# Designing a minibinder for a Microviridae nonstructural protein

Target, a nonstructural protein from unclassified Microviridae, or possibly one domain of it: MNLYSIQDIKTGFLHPWLSDNDNSATRAFDSMLGSDQMMSKYPNDFRLFRIGEFNPVNAAIIPCVPTVHIVDAASILRGNDNG

Starting design, a 94-residue minibinder: SPDDVEITFEREEKLNEETTIYTYALRSKSGISGYASIQKYYDPKDDEIKYLANGHIGGKKGIVLLGPEKAKSFDEALEKIRKQFAEEAEKLSQ

Structure prediction before any mutation:
């Protein structure tokens, strides 16, 4: 399982969550963007990262090197204009 | 040519002491817009600077992720992600 977090560039990384892959995490981020007033109002402040791996068998946590940038909220909203 | 991609630098940002992120806007000849980031980072395991490219093409119909693409140089990372963008943008324009 992968660990993901949304960075608020003003305050830091938000509470992480587990997702199977980058596509699933991105869909979750996009959905949050549609329903969260702070993210939708200030999309330039929010970015999705993959921060690590979680092994559910033994609870091992392995950080990503690097912390992997996936998408920006502002970029998702601007991409809505693709025909 | 469908391989023609307009690449515009948008931002350089230091994420932490080991990683700097370079962000680019991408535009295909057919008018599809996308984005790429190149992360220049120090890998302590190999004691060297490495590059990681990611990107996406977004829209109301969904988001297509590009990458991850590892590379030993900035130019290689950017070329890999540009090529992926060109391929995906062509699919979306059809």
């Amino acid at each position: 399982m992968n660990l993901y977090s949304i960075q608020d560039i003003k305050t830091g990384f938000l509470h992480p969550w587990l997702s199977d892959n980058d596509n699933s995490a991105t869909r979750a981020f996009d959905s949050m963007l549609g329903s969260d007033q702070m993210m939708s109002k200030y999309p330039n402040d929010f970015r999705l990262f993959r921060i690590g791996e979680f092994n559910p068998v033994n609870a091992a946590i392995i950080p990503c090197v690097p912390t992997v940038h996936i998408v920006d909220a502002a970029s998702i909203l601007r991409g809505n204009d693709n025909g | 040519s469908p391989d023609d991609v307009e690449i515009t630098f948008e931002r350089e940002e230091k994420l932490n002491e080991e990683t700097t992120i370079y962000t680019y806007a991408l535009r295909s000849k057919s008018g599809i817009s996308g984005y790429a980031s190149i992360q220049k980072y120090y890998d302590p395991k190999d004691d060297e600077i490495k590059y990681l490219a990611n990107g996406h093409i977004g829209g109301k119909k969904g988001i297509v992720l590009l990458g991850p693409e590892k590379a030993k140089s900035f130019d290689e990372a950017l070329e890999k992600i540009r090529k992926q963008f060109a391929e995906e943008a062509e699919k979306l324009s059809q």

The site centres on a target strand, V68 to D72, with R47 and F49 alongside and the V65–T67 loop leading in. Helices contribute D22, N23, T26 and the stretch from S75 to N82. The binder covers this surface with five strands. All structures and changes in binding described here come from computation, not experiment.

## 1. Y41F

This replacement in binder strand 3 leaves predicted binding about the same, and the starting design stays. Either ring rests on target V65 and P66, so the tyrosine hydroxyl appears dispensable.

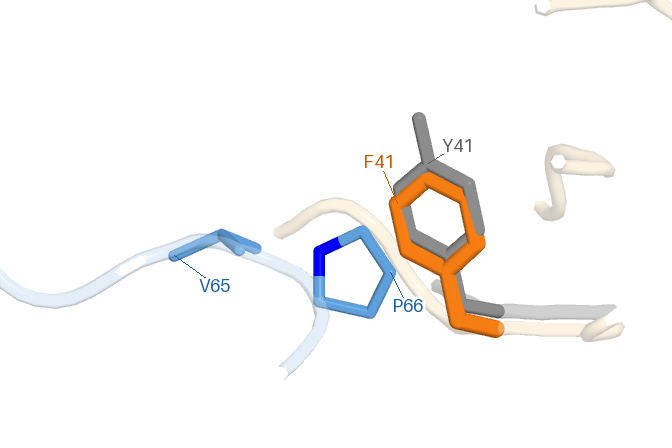
Y41F beside V65 and P66, with the old side chain gray, the new one orange and target residues blue. Each close-up shows one of several predicted models, with close polar atoms joined by dashes; a bond that most other predictions lack is treated as absent in the text.

## 2. Y35F + Y41S + L52F

The combination brings a large predicted loss. In strand 3, F35 still lies against target S75 and R78 but cannot hydrogen-bond to the arginine, while the small S41 keeps target P66 and loses V65. F52, in strand 4, touches the same residues as leucine did. Binder S37 and Q39 also stop packing against target H69, so the cost may be spread widely.

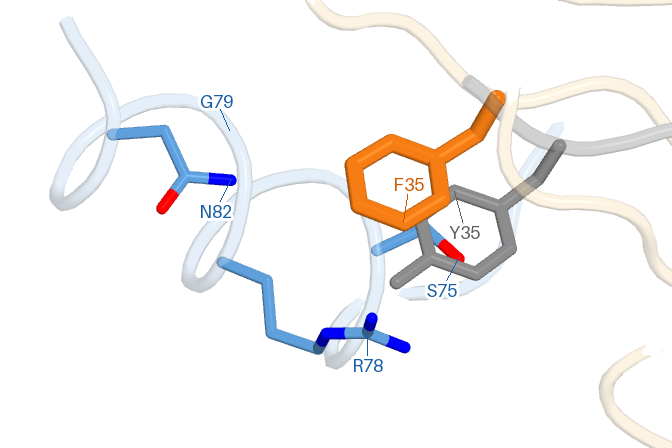
Y35F with target S75, R78, G79 and N82.

## 3. E13W + Y42F + I63Y

Here the result is a predicted loss. W13, in strand 1, trades a salt bridge with target R47 for packing against R47, F49 and H69. Y63, in strand 5, adds a hydrogen bond to target D30, and F42 makes no lasting contact. The additions may not repay the missing charge pair and the packing lost at binder Q39 and L52.

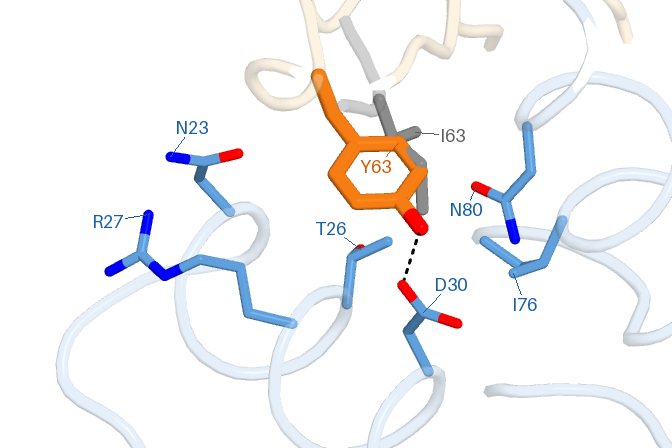
I63Y among target N23, T26, R27, D30, I76 and N80.

## 4. I63V

Predicted binding hardly moves, and the starting design remains the best design so far. Valine, a carbon shorter, keeps target T26 and I76 but no longer reaches D30, a contact that seems to matter little.

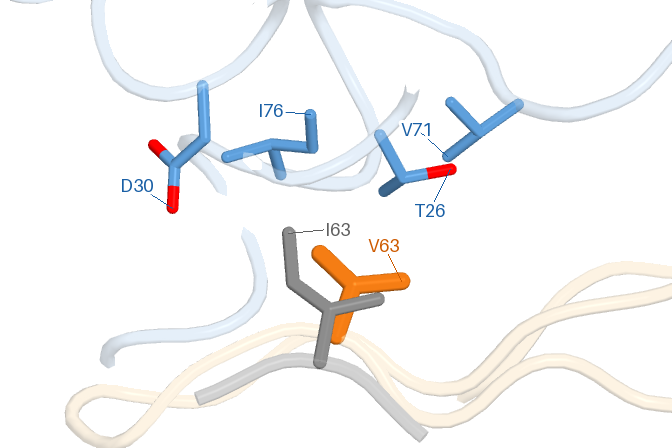
I63V with target T26, D30, V71 and I76.

## 5. T19Y + D43V + K60S

These replacements give a large predicted loss. All three positions start at the fringe of the interface, and only Y19, in strand 2, moves in, meeting target F49, P66 and T67. It hydrogen-bonds to the T67 backbone while binder Q39 loses its own bond there, and binder L52 leaves target P66. The new ring may displace useful contacts, though its effect is not isolated.

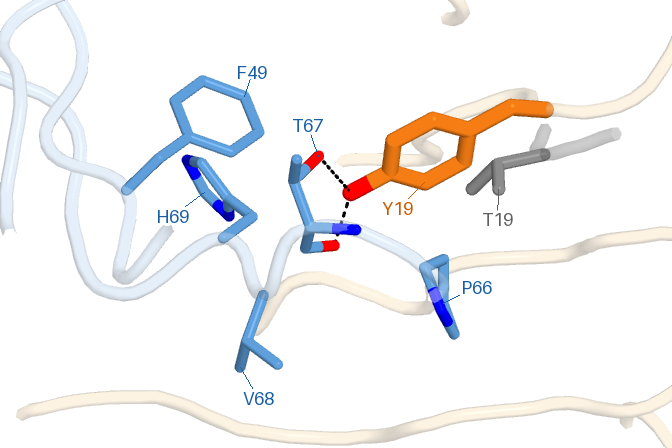
T19Y with target F49, P66, T67, V68 and H69.

## 6. G58I

The replacement yields a predicted gain and becomes the best design so far. Glycine, in strand 4, offered a backbone hydrogen bond to target N82; isoleucine instead packs against target S75 and R78. Binder H56 gains a hydrogen bond to S75. Covering this helix face with a hydrophobic side chain apparently outweighs the lost bonds to N82 and the lost salt bridge from binder E10 to target R78.

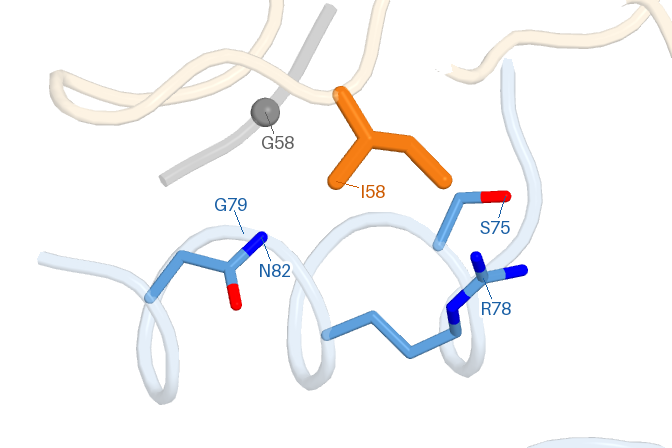
G58I with target S75, R78, G79 and N82.

## 7. D43M + P44D

A large predicted loss follows. M43, in strand 3, now packs on target V65, but binder Y41 loses that contact, and D44 makes no steady one. Methionine may compete with the ring, or removing proline may loosen the binder's loop; the pair cannot separate these explanations.

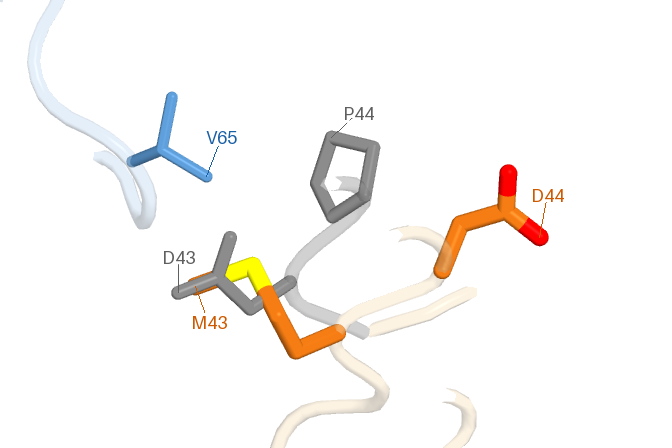
D43M + P44D near target V65.

## 8. N54T + I63V

This pair produces a predicted gain, and both replacements are carried forward. In the G58I design, binder N54 only grazes the target strand, whereas T54 hydrogen-bonds to the backbone of target H69. V63 keeps target S75 and I76 while giving up V71. Threonine suits a strand and is the likelier contributor, since I63V was neutral earlier, but that was in a different background.

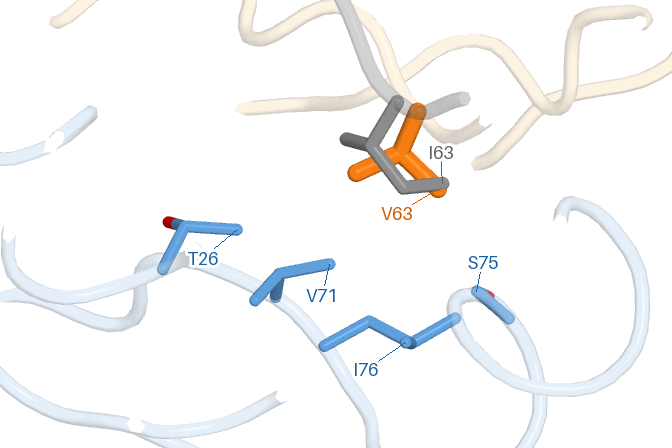
I63V with target T26, V71, S75 and I76.

## 9. E13D + Y35F + L65Q

The design suffers a large predicted loss, and its pose shifts. D13 retains the salt bridge to target R47, while F35 drops the hydrogen bond to R78 and settles on H69, V71 and S75. Q65, in binder strand 5, forms hydrogen bonds with target D22 and N23 but leaves I70. The new polar contacts may be poor compensation for hydrophobic packing, which also thins at binder Y41, L52 and H56.

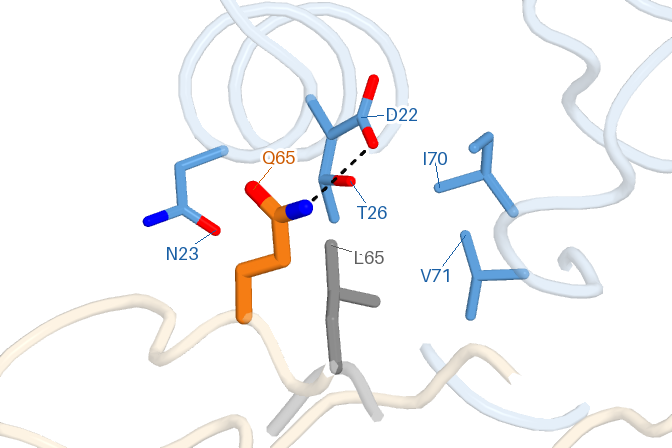
L65Q with target D22, N23, T26, I70 and V71.

## 10. S37L + Y41I

These strand 3 replacements cause a large predicted loss. The complex cannot be modelled with confidence, so the new contacts are unknown. Leucine cannot supply serine's hydrogen bond to target H69, and isoleucine removes the ring that covered target V65 and P66; either could be responsible.

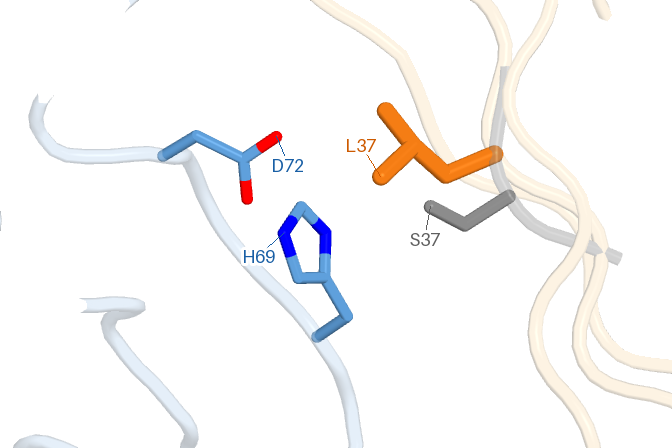
S37L with target H69 and D72.

## 11. T54L + L65W

The outcome is a large predicted loss. L54 gives up the hydrogen bond to the target H69 backbone and scarcely meets the strand. W65 keeps leucine's partners, adds target T26 and hydrogen-bonds to N23. Binder residues 58 to 60 meanwhile lose contacts with target R78, N82 and G83, suggesting that the added bulk disturbs the fit.

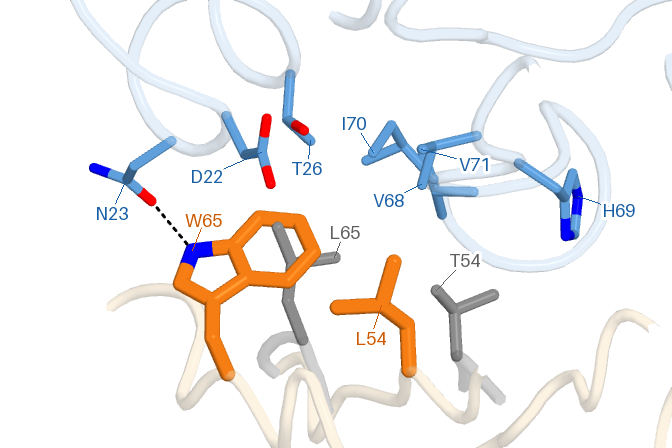
L65W + T54L with target D22, N23, T26 and V68 to V71.

## 12. I21M + Y35R + Y41F

There is no clear predicted gain or loss, so none of these is kept. In strand 2, M21 packs on target H69 where isoleucine met F49. R35 exchanges a hydrogen bond to target R78 for a salt bridge with D72, and F41 preserves the tyrosine's packing. The exchanges appear roughly even.

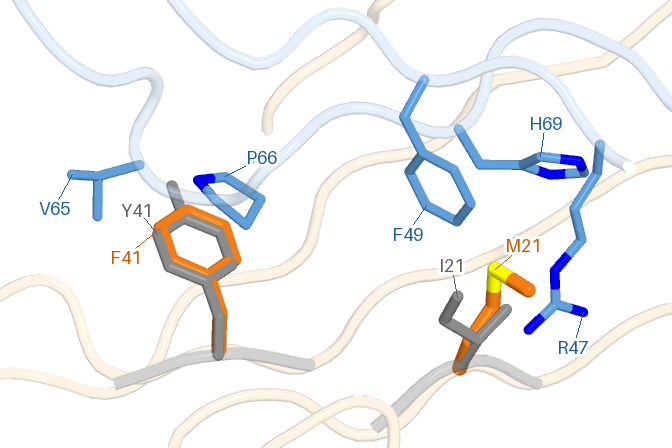
Y41F + I21M with target R47, F49, V65, P66 and H69.

## 13. I21M + Y35R + I57V

This set delivers a predicted gain and becomes the best design so far. M21 and R35 again engage target H69 and D72. Binder S33 gains a hydrogen bond to target R78, and binder L65 reaches V71. Design 12 differs only at positions 41 and 57, so keeping tyrosine, adopting V57 in strand 4, or both may tip the balance. Position 57 has no steady target contact either way, so any effect there is presumably indirect.

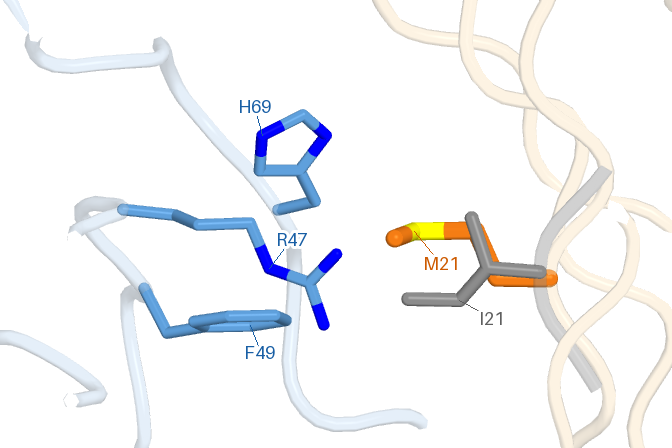
I21M with target R47, F49 and H69.

## 14. G59L

Predicted binding is essentially unchanged, and glycine stays. This loop position loses its backbone hydrogen bond to target N82, and leucine only brushes G79. Binder I58, G62 and V63 also shed contacts, so the contacts do not explain the even outcome.

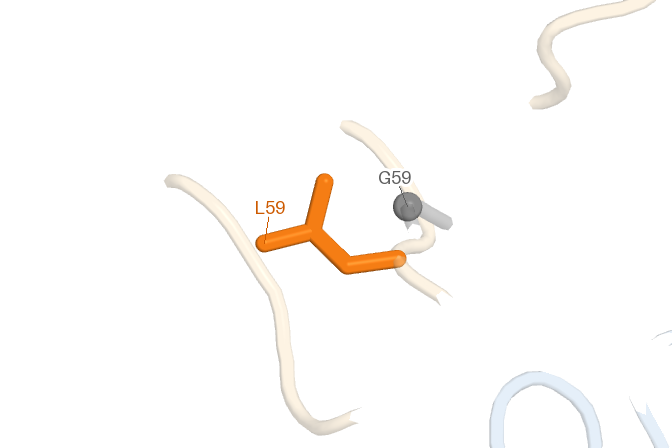
G59L, with no target residue near enough to draw.

## 15. L15V + I58V + L65V

Shortening these side chains leads to a large predicted loss. V15, in strand 1, still meets target F49, but V58 hardly reaches S75 and R78. Binder V65 keeps target I70 and picks up T26 while losing D22, N23 and V71. Valine is probably too short at 58, 65 or both.

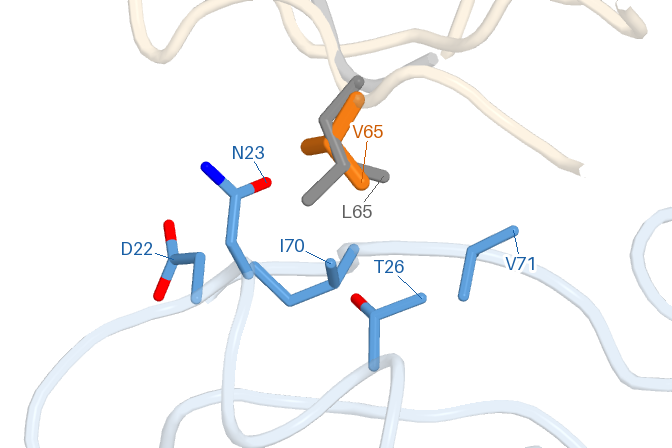
L65V with target D22, N23, T26, I70 and V71.

## 16. E13I + L65F + P68A

Together these make for a large predicted loss. I13 cannot form the salt bridge to target R47. F65 retains leucine's contacts and adds target T26, yet binder V63 loses I76, and binder R35 now lies near the like charge of target R78. A68, in a binder loop, has no steady contact. Poorer charge pairing and crowding are both plausible causes.

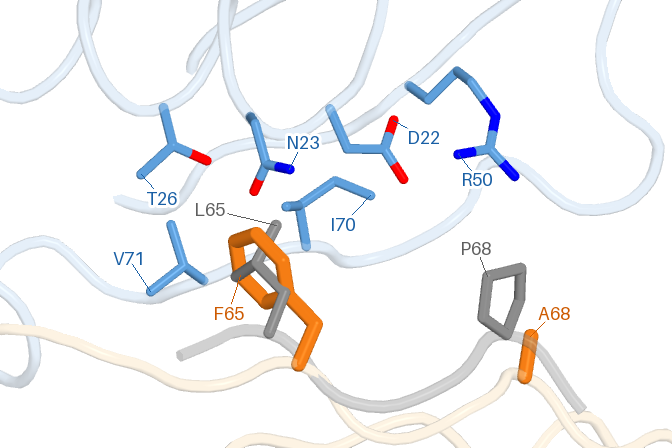
L65F + P68A with target D22, N23, T26, R50, I70 and V71.

## 17. M21Q + Y41L + P68L

This design shows a large predicted loss. Q21 adds a hydrogen bond to target H69, but binder Q39 loses its bond to that residue's backbone. L41 holds target V65 without P66, and binder L68 reaches target V68. Losing the ring and the backbone bond may outweigh the additions.

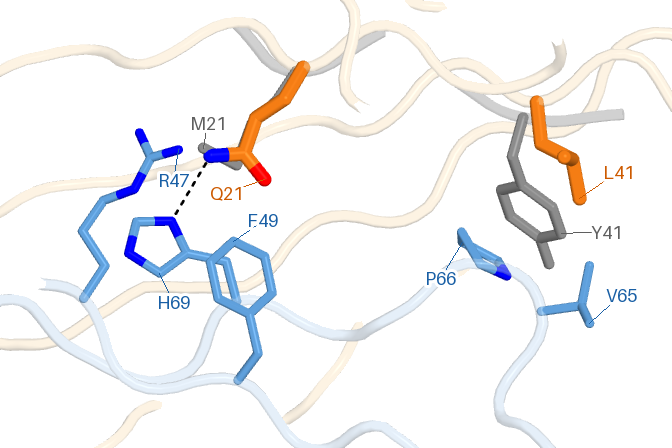
M21Q + Y41L with target R47, F49, V65, P66 and H69.

## What the target wants from a binder

Design 13 is the best overall, with a confidently modelled interface and a large predicted gain over the start. It carries I21M + Y35R + N54T + I57V + G58I + I63V.

Its sequence: SPDDVEITFEREEKLNEETTMYTYALRSKSGISGRASIQKYYDPKDDEIKYLATGHVIGKKGVVLLGPEKAKSFDEALEKIRKQFAEEAEKLSQ

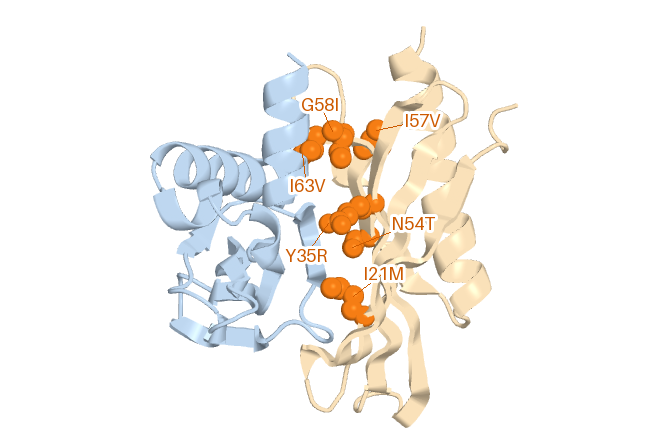
The final complex, target pale blue and binder pale orange, with side chains that differ from the start as orange spheres.

Along the central target strand, the predictions favor compact polar side chains. Binder Q39 and T54 hydrogen-bond to the target backbone at T67 and H69, and S37 bonds to H69, with M21 packed alongside. On the flanks, binder E13 pairs with target R47 and binder R35 with target D72, although R35 is never tested alone.

Around this centre they favor hydrophobic side chains of fitting size. The clearest case is isoleucine at binder 58, against target S75 and R78, next to binder H56. Binder 41 suits tyrosine or phenylalanine over target V65 and P66, supported by binder L52, and binder 63 accepts isoleucine or valine against target I76. Leucine is favored at binder 65, over target I70 and V71: polar, smaller and aromatic alternatives all accompany large predicted losses, though always with other replacements.

On the same combined evidence, the predictions favor avoiding nonaromatic residues at binder 41, leucine at 37 or 54, and hydrophobic residues at 13. Extra contacts from the fringe, as at binder 19 and 43, are best avoided where they may displace established ones.